The target, a helicase from Neisseria (possibly a single domain of it): MKEIQQAQLRQLAQSLRSIKEMLLLIEPLLIARSAVEKAELEKIKELLSPEEREEMERYYEDETYWNVIVSCEPVNEWIDNLIREIDSVGNSPNPNDALKIDFDAIIRKYQRILDEVAKILKLLYAPLPTKESVKYTIERIKRRKEGKRLRV

The starting design, a 94-residue minibinder: MSREEVSEIFKDLKRALKKALEMDDEDVIEEFDQDTIDEMIEMLKEMRDDIKDPEEYEAYIEFLKALIKIMLKKLKVQLRRLEESREEDEEEED

Predicted complex (target, then binder):
């Protein structure tokens, strides 16, 4: 059982390395998409009312750009840290070192990585903005920041 | 690598990934072992370096998206199997 858990941890580390390589392939695509999205948003800005333009600038200015650019970097760091933690146990000559691992913490960290990779993948699948999608997004963000939505 | 060989690789990879996206999560981990995933990542890197036109670029993006989805399915199964292995160990102590 302990040797099986060590092998499973090695497999998880290998899978994390593969995800990191794929994120490195995704990052240039997200940067290129961000540039195209920014160009489309500038075109859409010309079609908006002055009030809508102001709201767009307030809510979109740095968040769209930074959300794309910075999303991969924190995940890569989390992956590297988790790989180091797993490798210290998975490659140990003593299978009993697996008993020292906090599996609940590993599961939580792994799930956090999965959630963030899923978010990054959604950015790749997202359609380019339209006038309608920008208005909808602004309305949703505005409601969220006004605190009217309950966490029910 | 010739343009015809690149086009054939795109077609083969597209078919394999499309089939994989329809699979149950448990079947995905059996079909996509680590050696297969590593090979597909290397193929994607070669495809990126050899892209000549917009159609190939779009195919590359779609393949990368599909492979990430498959990898997420695989990670979910791996996590569940680790959790099950821990639970079985606890049951044996009883």
């Amino acid at each position: 059982m302990k040797e099986i858990q060590q092998a499973q941890l090695r497999q998880l580390a290998q899978s994390l390395r593969s995800i990191k390589e794929m994120l490195l392939l995704i990052e240039p695509l997200l940067i290129a998409r961000s540039a195209v999205e920014k160009a489309e948003l500038e075109k859409i800005k010309e079609l908006l009312s002055p009030e809508e333009r102001e709201e767009m600038e307030r809510y979109y200015e740095d968040e769209t750009y930074w959300n794309v650019i910075v999303s991969c970097e924190p995940v890569n760091e989390w992956i590297d840290n988790l790989i180091r933690e797993i490798d210290s146990v998975g490659n140990s000559p003593n299978p009993n070192d697996a008993l020292k691992i906090d599996f609940d913490a590993i599961i939580r960290k792994y799930q956090r990585i999965l959630d963030e990779v899923a978010k990054i993948l959604k950015l790749l699948y997202a359609p380019l903005p339209t006038k309608e999608s920008v208005k909808y997004t602004i309305e949703r963000i505005k409601r969220r920041k006004e605190g009217k939505r309950l966490r029910v | 690598m010739s343009r015809e060989e690149v086009s054939e690789i795109f077609k083969d990879l597209k078919r394999a990934l499309k089939k994989a996206l329809e699979m149950d999560d448990e079947d995905v981990i059996e079909e996509f072992d680590q050696d297969t995933i590593d090979e597909m990542i290397e193929m994607l890197k070669e495809m990126r370096d050899d892209i000549k036109d917009p159609e190939e670029y779009e195919a590359y993006i779609e393949f990368l998206k599909a492979l990430i989805k498959i990898m997420l399915k695989k990670l979910k199964v791996q996590l569940r199997r680790l959790e099950e292995s821990r639970e079985e160990d606890e049951e044996e102590e009883d």

The site is largely helical. One stretch of the target presents Gln8, Leu12, Ser15, Ser18, Glu21, Met22, Leu25 and Leu29, and another runs from Phe103 and Asp104 through Ile107 and Leu114 to Tyr125. The binder meets them with its third and fourth helices. All structures and binding effects described here are computed, and none has been measured. Mutations are always in the binder, and each mutant is built on and compared with the current lead, initially the starting design.

Tyr60→Leu/Leu79→Phe/Leu82→Arg/Arg86→Val is predicted to bind far more weakly. Arg82 takes over the salt bridge to target Asp104 from Arg86 but gives up the contact with target Gln8, while Val86 finds no steady partner. Phe79 keeps target Ile107 and loses Tyr110. Relocating the charge apparently does not make up for the lost packing.

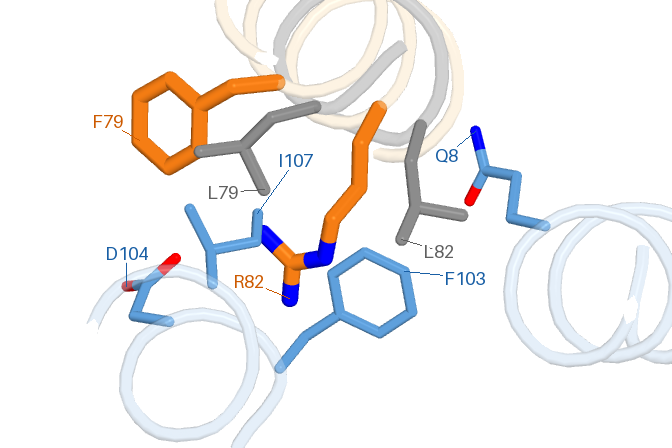
Leu82→Arg and Leu79→Phe near target Gln8, Phe103, Asp104 and Ile107, with old side chains gray (overlaid on the new pose), new ones orange and target residues blue. Only one of the repeated predictions is pictured each time, with dashes for its possible hydrogen bonds; the description keeps to bonds found in a majority of the models.

Gln78→Ile/Arg86→Lys is expected to reduce affinity sharply. Ile78 still touches target Leu12 but cannot form the hydrogen bond that glutamine makes to target Ser15. Lys86 keeps the positive charge yet loses the bridge to target Asp104, and the binder's hydrogen bonds to Gln8 also disappear. Either mutation could be responsible.

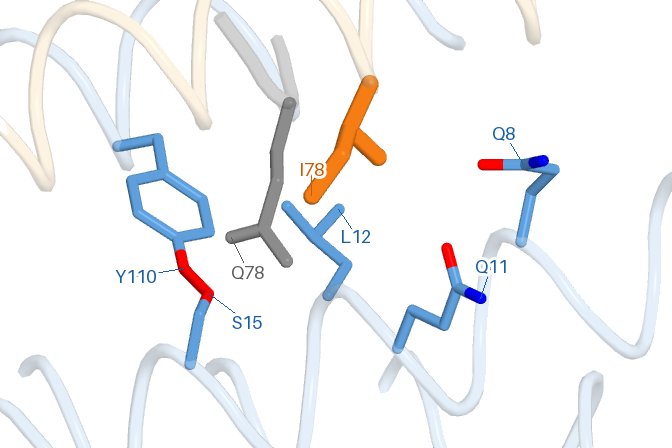
Gln78→Ile beside target Gln8, Gln11, Leu12, Ser15 and Tyr110.

The calculation strongly disfavors Leu75→Ile/Leu82→Ala/Glu83→Asp/Ser85→Leu. On the target, Ile75 loses Ile19 and Leu114, Ala82 loses Gln8, and Asp83 loses Ile107. Leu85 trades a hydrogen bond to Gln8 for contacts near the target's N-terminus. Thinner packing along the fourth helix is a plausible cause.

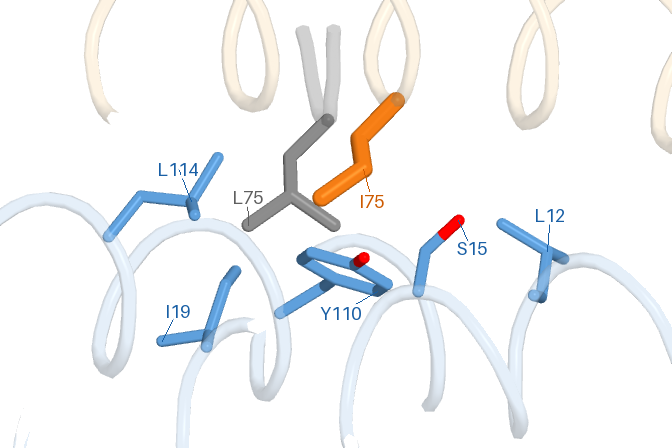
Leu75→Ile among target Leu12, Ser15, Ile19, Tyr110 and Leu114.

Ile37→Asn/Leu82→Phe is predicted to improve binding. Where Leu82 reaches only target Gln8 and Phe103, the phenyl ring also meets Gln5, Leu9, Leu12 and Ile107, apparently filling a largely nonpolar pocket. Residue 37 only grazes target Ser18 in either form, so Phe82 is the likelier contributor, although it is not tested alone. This mutant becomes the current lead.

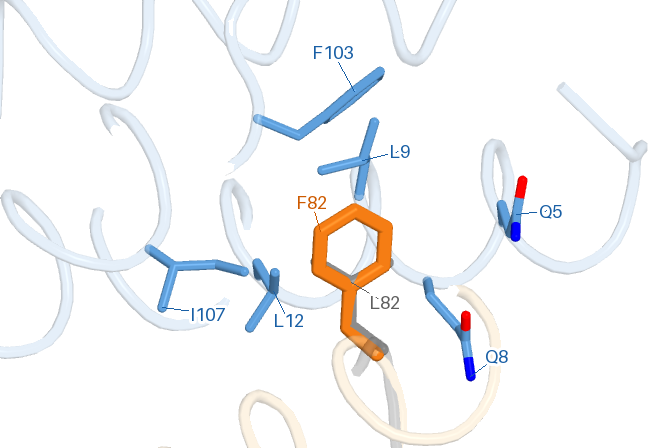
Leu82→Phe amid target Gln5, Gln8, Leu9, Leu12, Phe103 and Ile107.

Ile41→Ala/Arg81→Ile/Phe82→Tyr/Glu92→Thr is predicted to diminish binding severely, and yields no reliable model of the complex. Alanine removes most of a side chain that lay against target Ser18, Glu21 and Met22, and tyrosine adds a hydroxyl to the ring that sat by target Phe103. Both could be costly, but there are no new contacts to judge by.

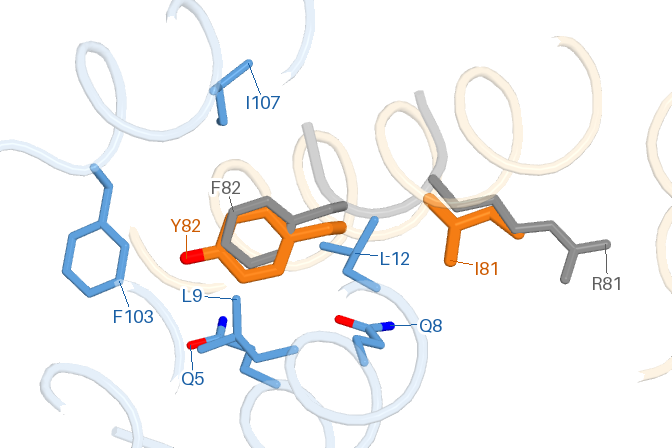
Phe82→Tyr and Arg81→Ile, with target Gln5, Gln8, Leu9, Leu12, Phe103 and Ile107.

With Glu22→Ala/Glu88→Ile, predicted binding is essentially unchanged. Neither binder position, in the first and fourth helices respectively, touches the target consistently before or after mutation, which probably explains why the charges are dispensable. The current lead stands.

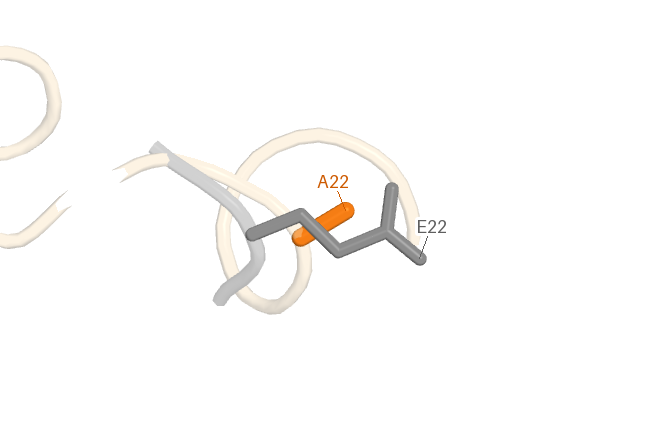
Glu22→Ala, with no target residue near enough to be drawn.

Arg48→Lys/Glu92→Ser also leaves the expected affinity about where it was. Lys48 no longer rests against target Leu25, and binder Leu44 loses that contact too, while residue 92 has no steady partner in either form. Some loosening at this end of the third helix seems tolerable.

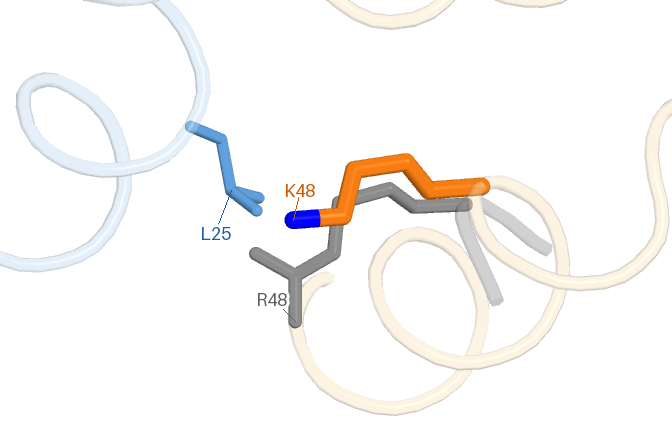
Arg48→Lys near target Leu25.

The calculation neither favors nor disfavors Leu64→Tyr/Leu67→Trp/Leu75→Thr/Phe82→Trp. Trp82 keeps the contacts of phenylalanine and adds target Ile106. Tyr64 gives up target Leu25 and Leu29 but reaches Leu124 and hydrogen-bonds to the backbone of Met22, a residue Trp67 still touches. Thr75 loses target Ile19. These positions appear to have room for variation, though gains and losses may cancel.

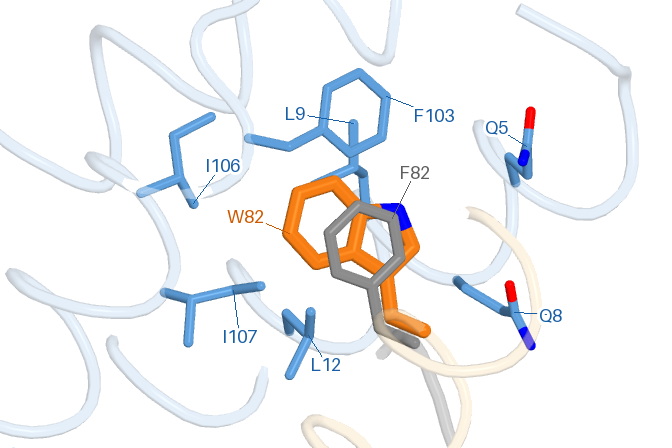
Phe82→Trp with target Gln5, Gln8, Leu9, Leu12, Phe103, Ile106 and Ile107.

For Gln34→Glu/Ile41→Val/Leu79→Ala/Arg86→Gln, the calculation predicts much weaker binding and cannot place the binder with confidence. The mutations put a charge on the hydrogen-bond partner of target Ser18, trim the side chains facing target Met22 and Ile107, and neutralize the partner of target Asp104. Their separate costs are unknown.

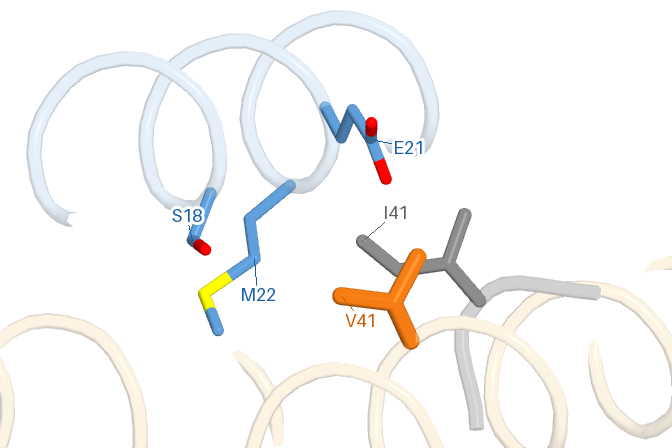
Ile41→Val beside target Ser18, Glu21 and Met22.

Ile41→Arg/Gln78→Leu is predicted to impair binding greatly. Arg41 forms a salt bridge with target Glu21, but binder Lys45 loses its own, and binder Leu44 parts from target Met22 and Leu25. Leu78 touches target Gln11 and Leu12 but has no hydrogen bond to Ser15. The new ion pair seems merely to replace an old one while disturbing its neighbors.

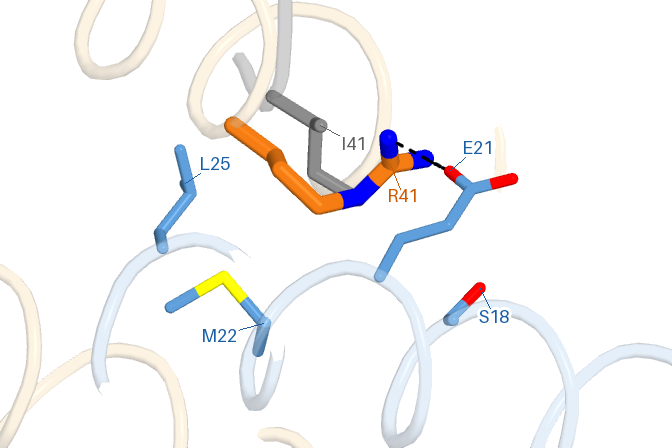
Ile41→Arg near target Ser18, Glu21, Met22 and Leu25.

Asn37→Ile/Ile61→Arg/Lys65→Asn/Ile68→Leu is expected to enhance affinity. Ile61 touched only target Leu29, whereas Arg61 also lies against Tyr125 and makes backbone hydrogen bonds involving Leu124 and Tyr125. The shorter Asn65 keeps Tyr125 and surrenders the bond to Leu124. Leu68 retains target Met22, Val117 and Leu121 but not Ile26, and residue 37 reverts to its starting identity. Arginine's reach may explain the gain, though the mutations are not separated. All are carried forward in the current lead.

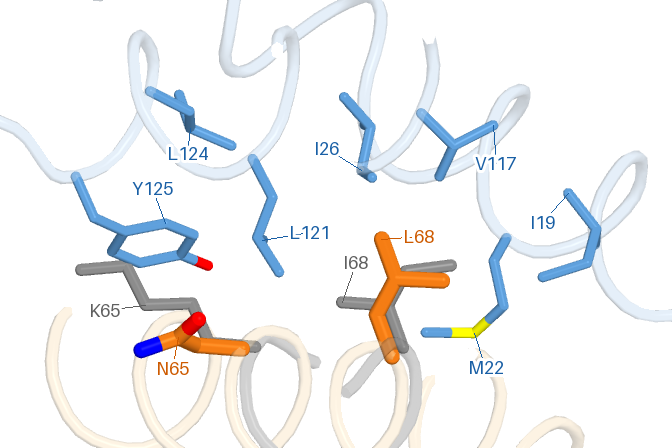
Ile68→Leu and Lys65→Asn, with target Met22, Ile26, Val117, Leu121, Leu124 and Tyr125.

Asn65→Ile/Lys69→Met/Met71→Ile/Leu75→Ala is predicted to bind about as tightly as the current lead. Ile65 and Met69 add nonpolar contact around target Leu121 and Tyr125, and Ile71 keeps the partners of methionine. Against that, Ala75 loses target Tyr110 and binder Arg61 lets go of Tyr125. The changes may offset one another.

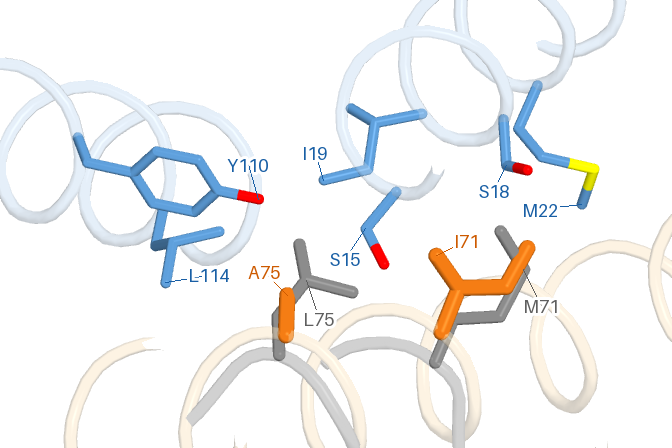
Leu75→Ala and Met71→Ile near target Ser18, Ile19, Met22, Tyr110 and Leu114.

A large drop in affinity is expected for Ile41→Phe/Glu42→Asp/Leu64→Gly/Leu75→Phe. Gly64 abandons target Leu25 and Ile26, scarcely reaches Met22, and may destabilize its helix. Phe41 shifts from target Ser18 toward Leu25. Phe75 gains target Ser15, Ser18 and Ile19, and Asp42 avoids the like charge of target Glu21, but neither apparent benefit rescues the mutant.

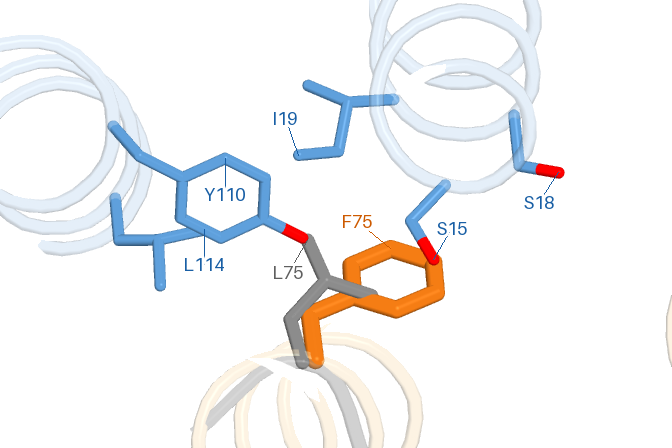
Leu75→Phe among target Ser15, Ser18, Ile19, Tyr110 and Leu114.

Tyr60→Leu/Leu72→Trp/Gln78→Tyr/Leu79→Met is heavily disfavored by the calculation. Trp72 leaves target Val117 and Ala118 for the polar Gln111 and Asp115, suggesting that it is too bulky for leucine's place. Tyr78 lacks the hydrogen bond to target Ser15, and Met79 keeps Ile107 but loses Tyr110 and Gln111. Residue 60 stays against target Leu29.

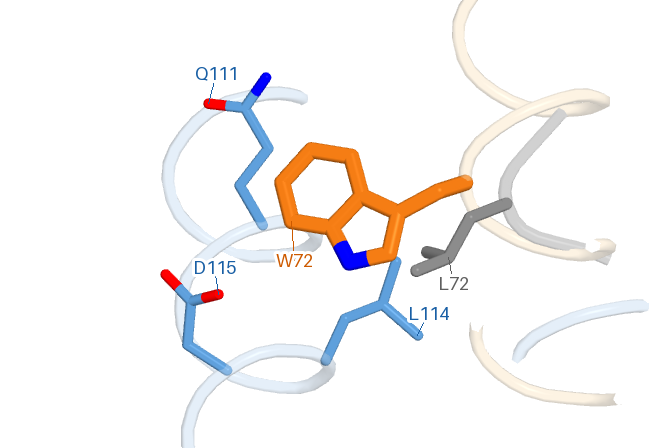
Leu72→Trp beside target Gln111, Leu114 and Asp115, with the old binder overlaid on the new pose.

Asp24→Ser/Leu64→Phe makes little difference to predicted binding. Residue 24 lies in a binder loop with no steady target partner. Phe64 keeps leucine's contacts and adds target Leu29 and Leu124, but binder Arg61 loses Leu29 and Tyr125. The ring appears to be accommodated at its neighbor's expense.

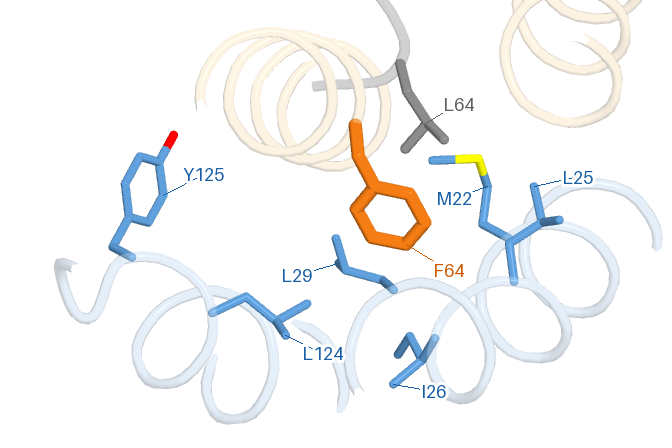
Leu64→Phe with target Met22, Leu25, Ile26, Leu29, Leu124 and Tyr125.

No appreciable change in affinity is expected from Arg81→Ala/Glu83→Asp. Residue 81 hydrogen-bonds to target Gln8 through its backbone, which alanine supplies equally well, and here Asp83 still reaches target Ile107. Neither longer side chain seems necessary.

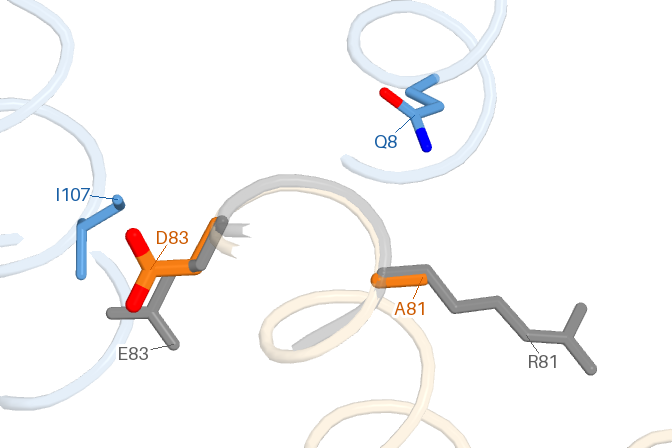
Glu83→Asp and Arg81→Ala near target Gln8 and Ile107.

Tyr57→Gly/Met71→Ile/Leu72→Asp/Glu83→Ser is predicted to bind more weakly. Gly57 loses target Leu29, Ile71 loses Met22, and Ser83 moves from Ile107 to Phe103. Asp72 gains a hydrogen bond to target Tyr110 but leaves Val117 and Ala118. A carboxylate is probably a poor match for that nonpolar patch, though the other losses may share the cost.

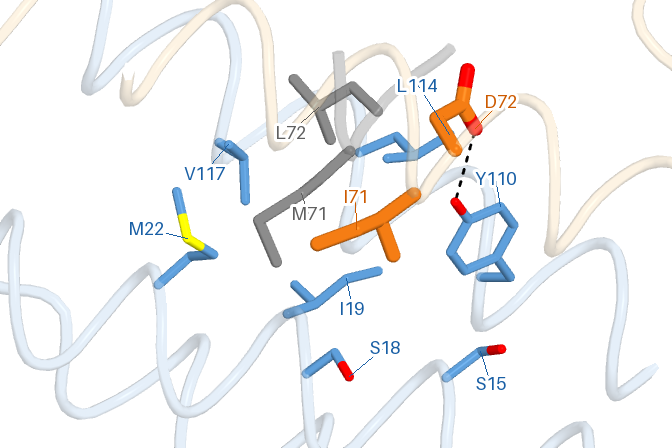
Met71→Ile and Leu72→Asp, with target Ser18, Ile19, Met22, Tyr110, Leu114 and Val117.

Leu72→Tyr/Phe82→Tyr is expected to reduce affinity. Tyr72 keeps leucine's partners and adds target Leu121, but binder Arg61 loses its hold on Tyr125. Tyr82 loses target Gln5 and Gln8. Since tryptophan was tolerated at 82 in another combination, the hydroxyl is a likelier problem there than bulk, although the contacts do not settle which mutation matters more.

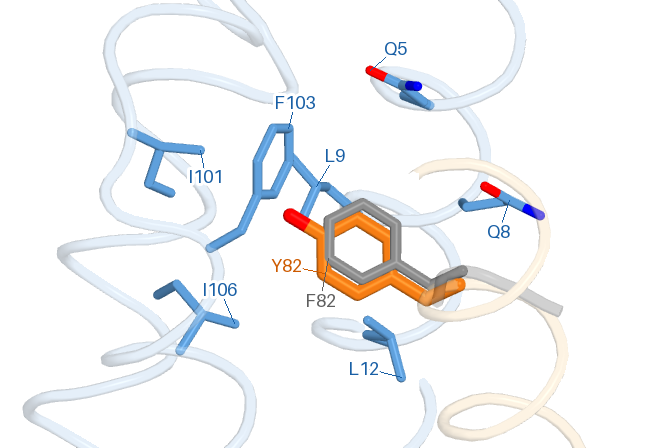
Phe82→Tyr with target Gln5, Gln8, Leu9, Leu12, Ile101, Phe103 and Ile106.

The best design overall is therefore the current lead, which carries Ile61→Arg/Lys65→Asn/Ile68→Leu/Leu82→Phe relative to the start. It is predicted to bind more tightly than the starting design, with a confidently modelled interface.

Its sequence: MSREEVSEIFKDLKRALKKALEMDDEDVIEEFDQDTIDEMIEMLKEMRDDIKDPEEYEAYREFLNALLKIMLKKLKVQLRRFEESREEDEEEED

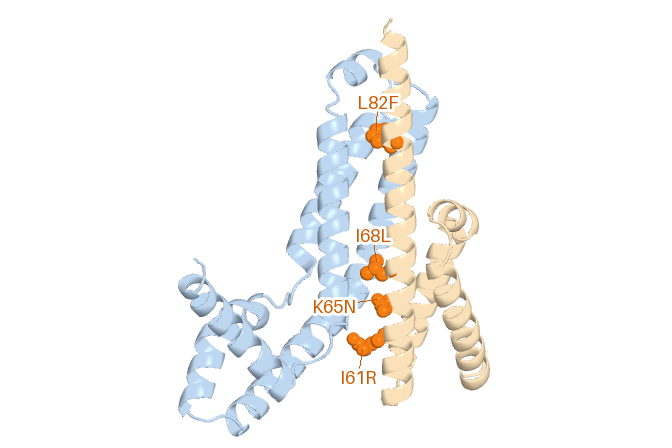
The whole final complex, with the target pale blue, the binder pale orange and side chains that differ from the start shown as orange spheres.

Against this target, the predictions favor a long nonpolar face on the binder's fourth helix, supported by the third helix and a few well-placed polar groups. Because mutations came in combinations, each preference is an inference. Position 82 is best served by phenylalanine in the pocket lined by target Leu9, Leu12, Phe103 and Ile107. Tryptophan appears acceptable there, while tyrosine, arginine and alanine occur only in mutants with weaker predicted binding. The calculation likewise favors keeping Leu72 against target Leu114, Val117 and Ala118, Leu79 against Ile107 and Tyr110, and Ile41 against Ser18 and Met22, since larger, smaller and charged replacements, where tried, all accompany predicted losses.

Among the polar groups, the predictions favor Gln78 for its hydrogen bond to target Ser15 and Arg86 for its salt bridge to Asp104, a role that even lysine does not fill. Arg61, together with Asn65 and Leu68, suits the region around target Leu124 and Tyr125. Position 64 accepts leucine or an aromatic ring over target Met22 and Ile26. Position 75 tolerates alanine or threonine, whereas isoleucine and phenylalanine appear only in strongly disfavored mutants, and the side chain at 81 seems dispensable. The calculations argue against glycine at helical contact positions, against replacing Gln78 with a hydrophobic residue, and against adding salt bridges that merely displace existing ones.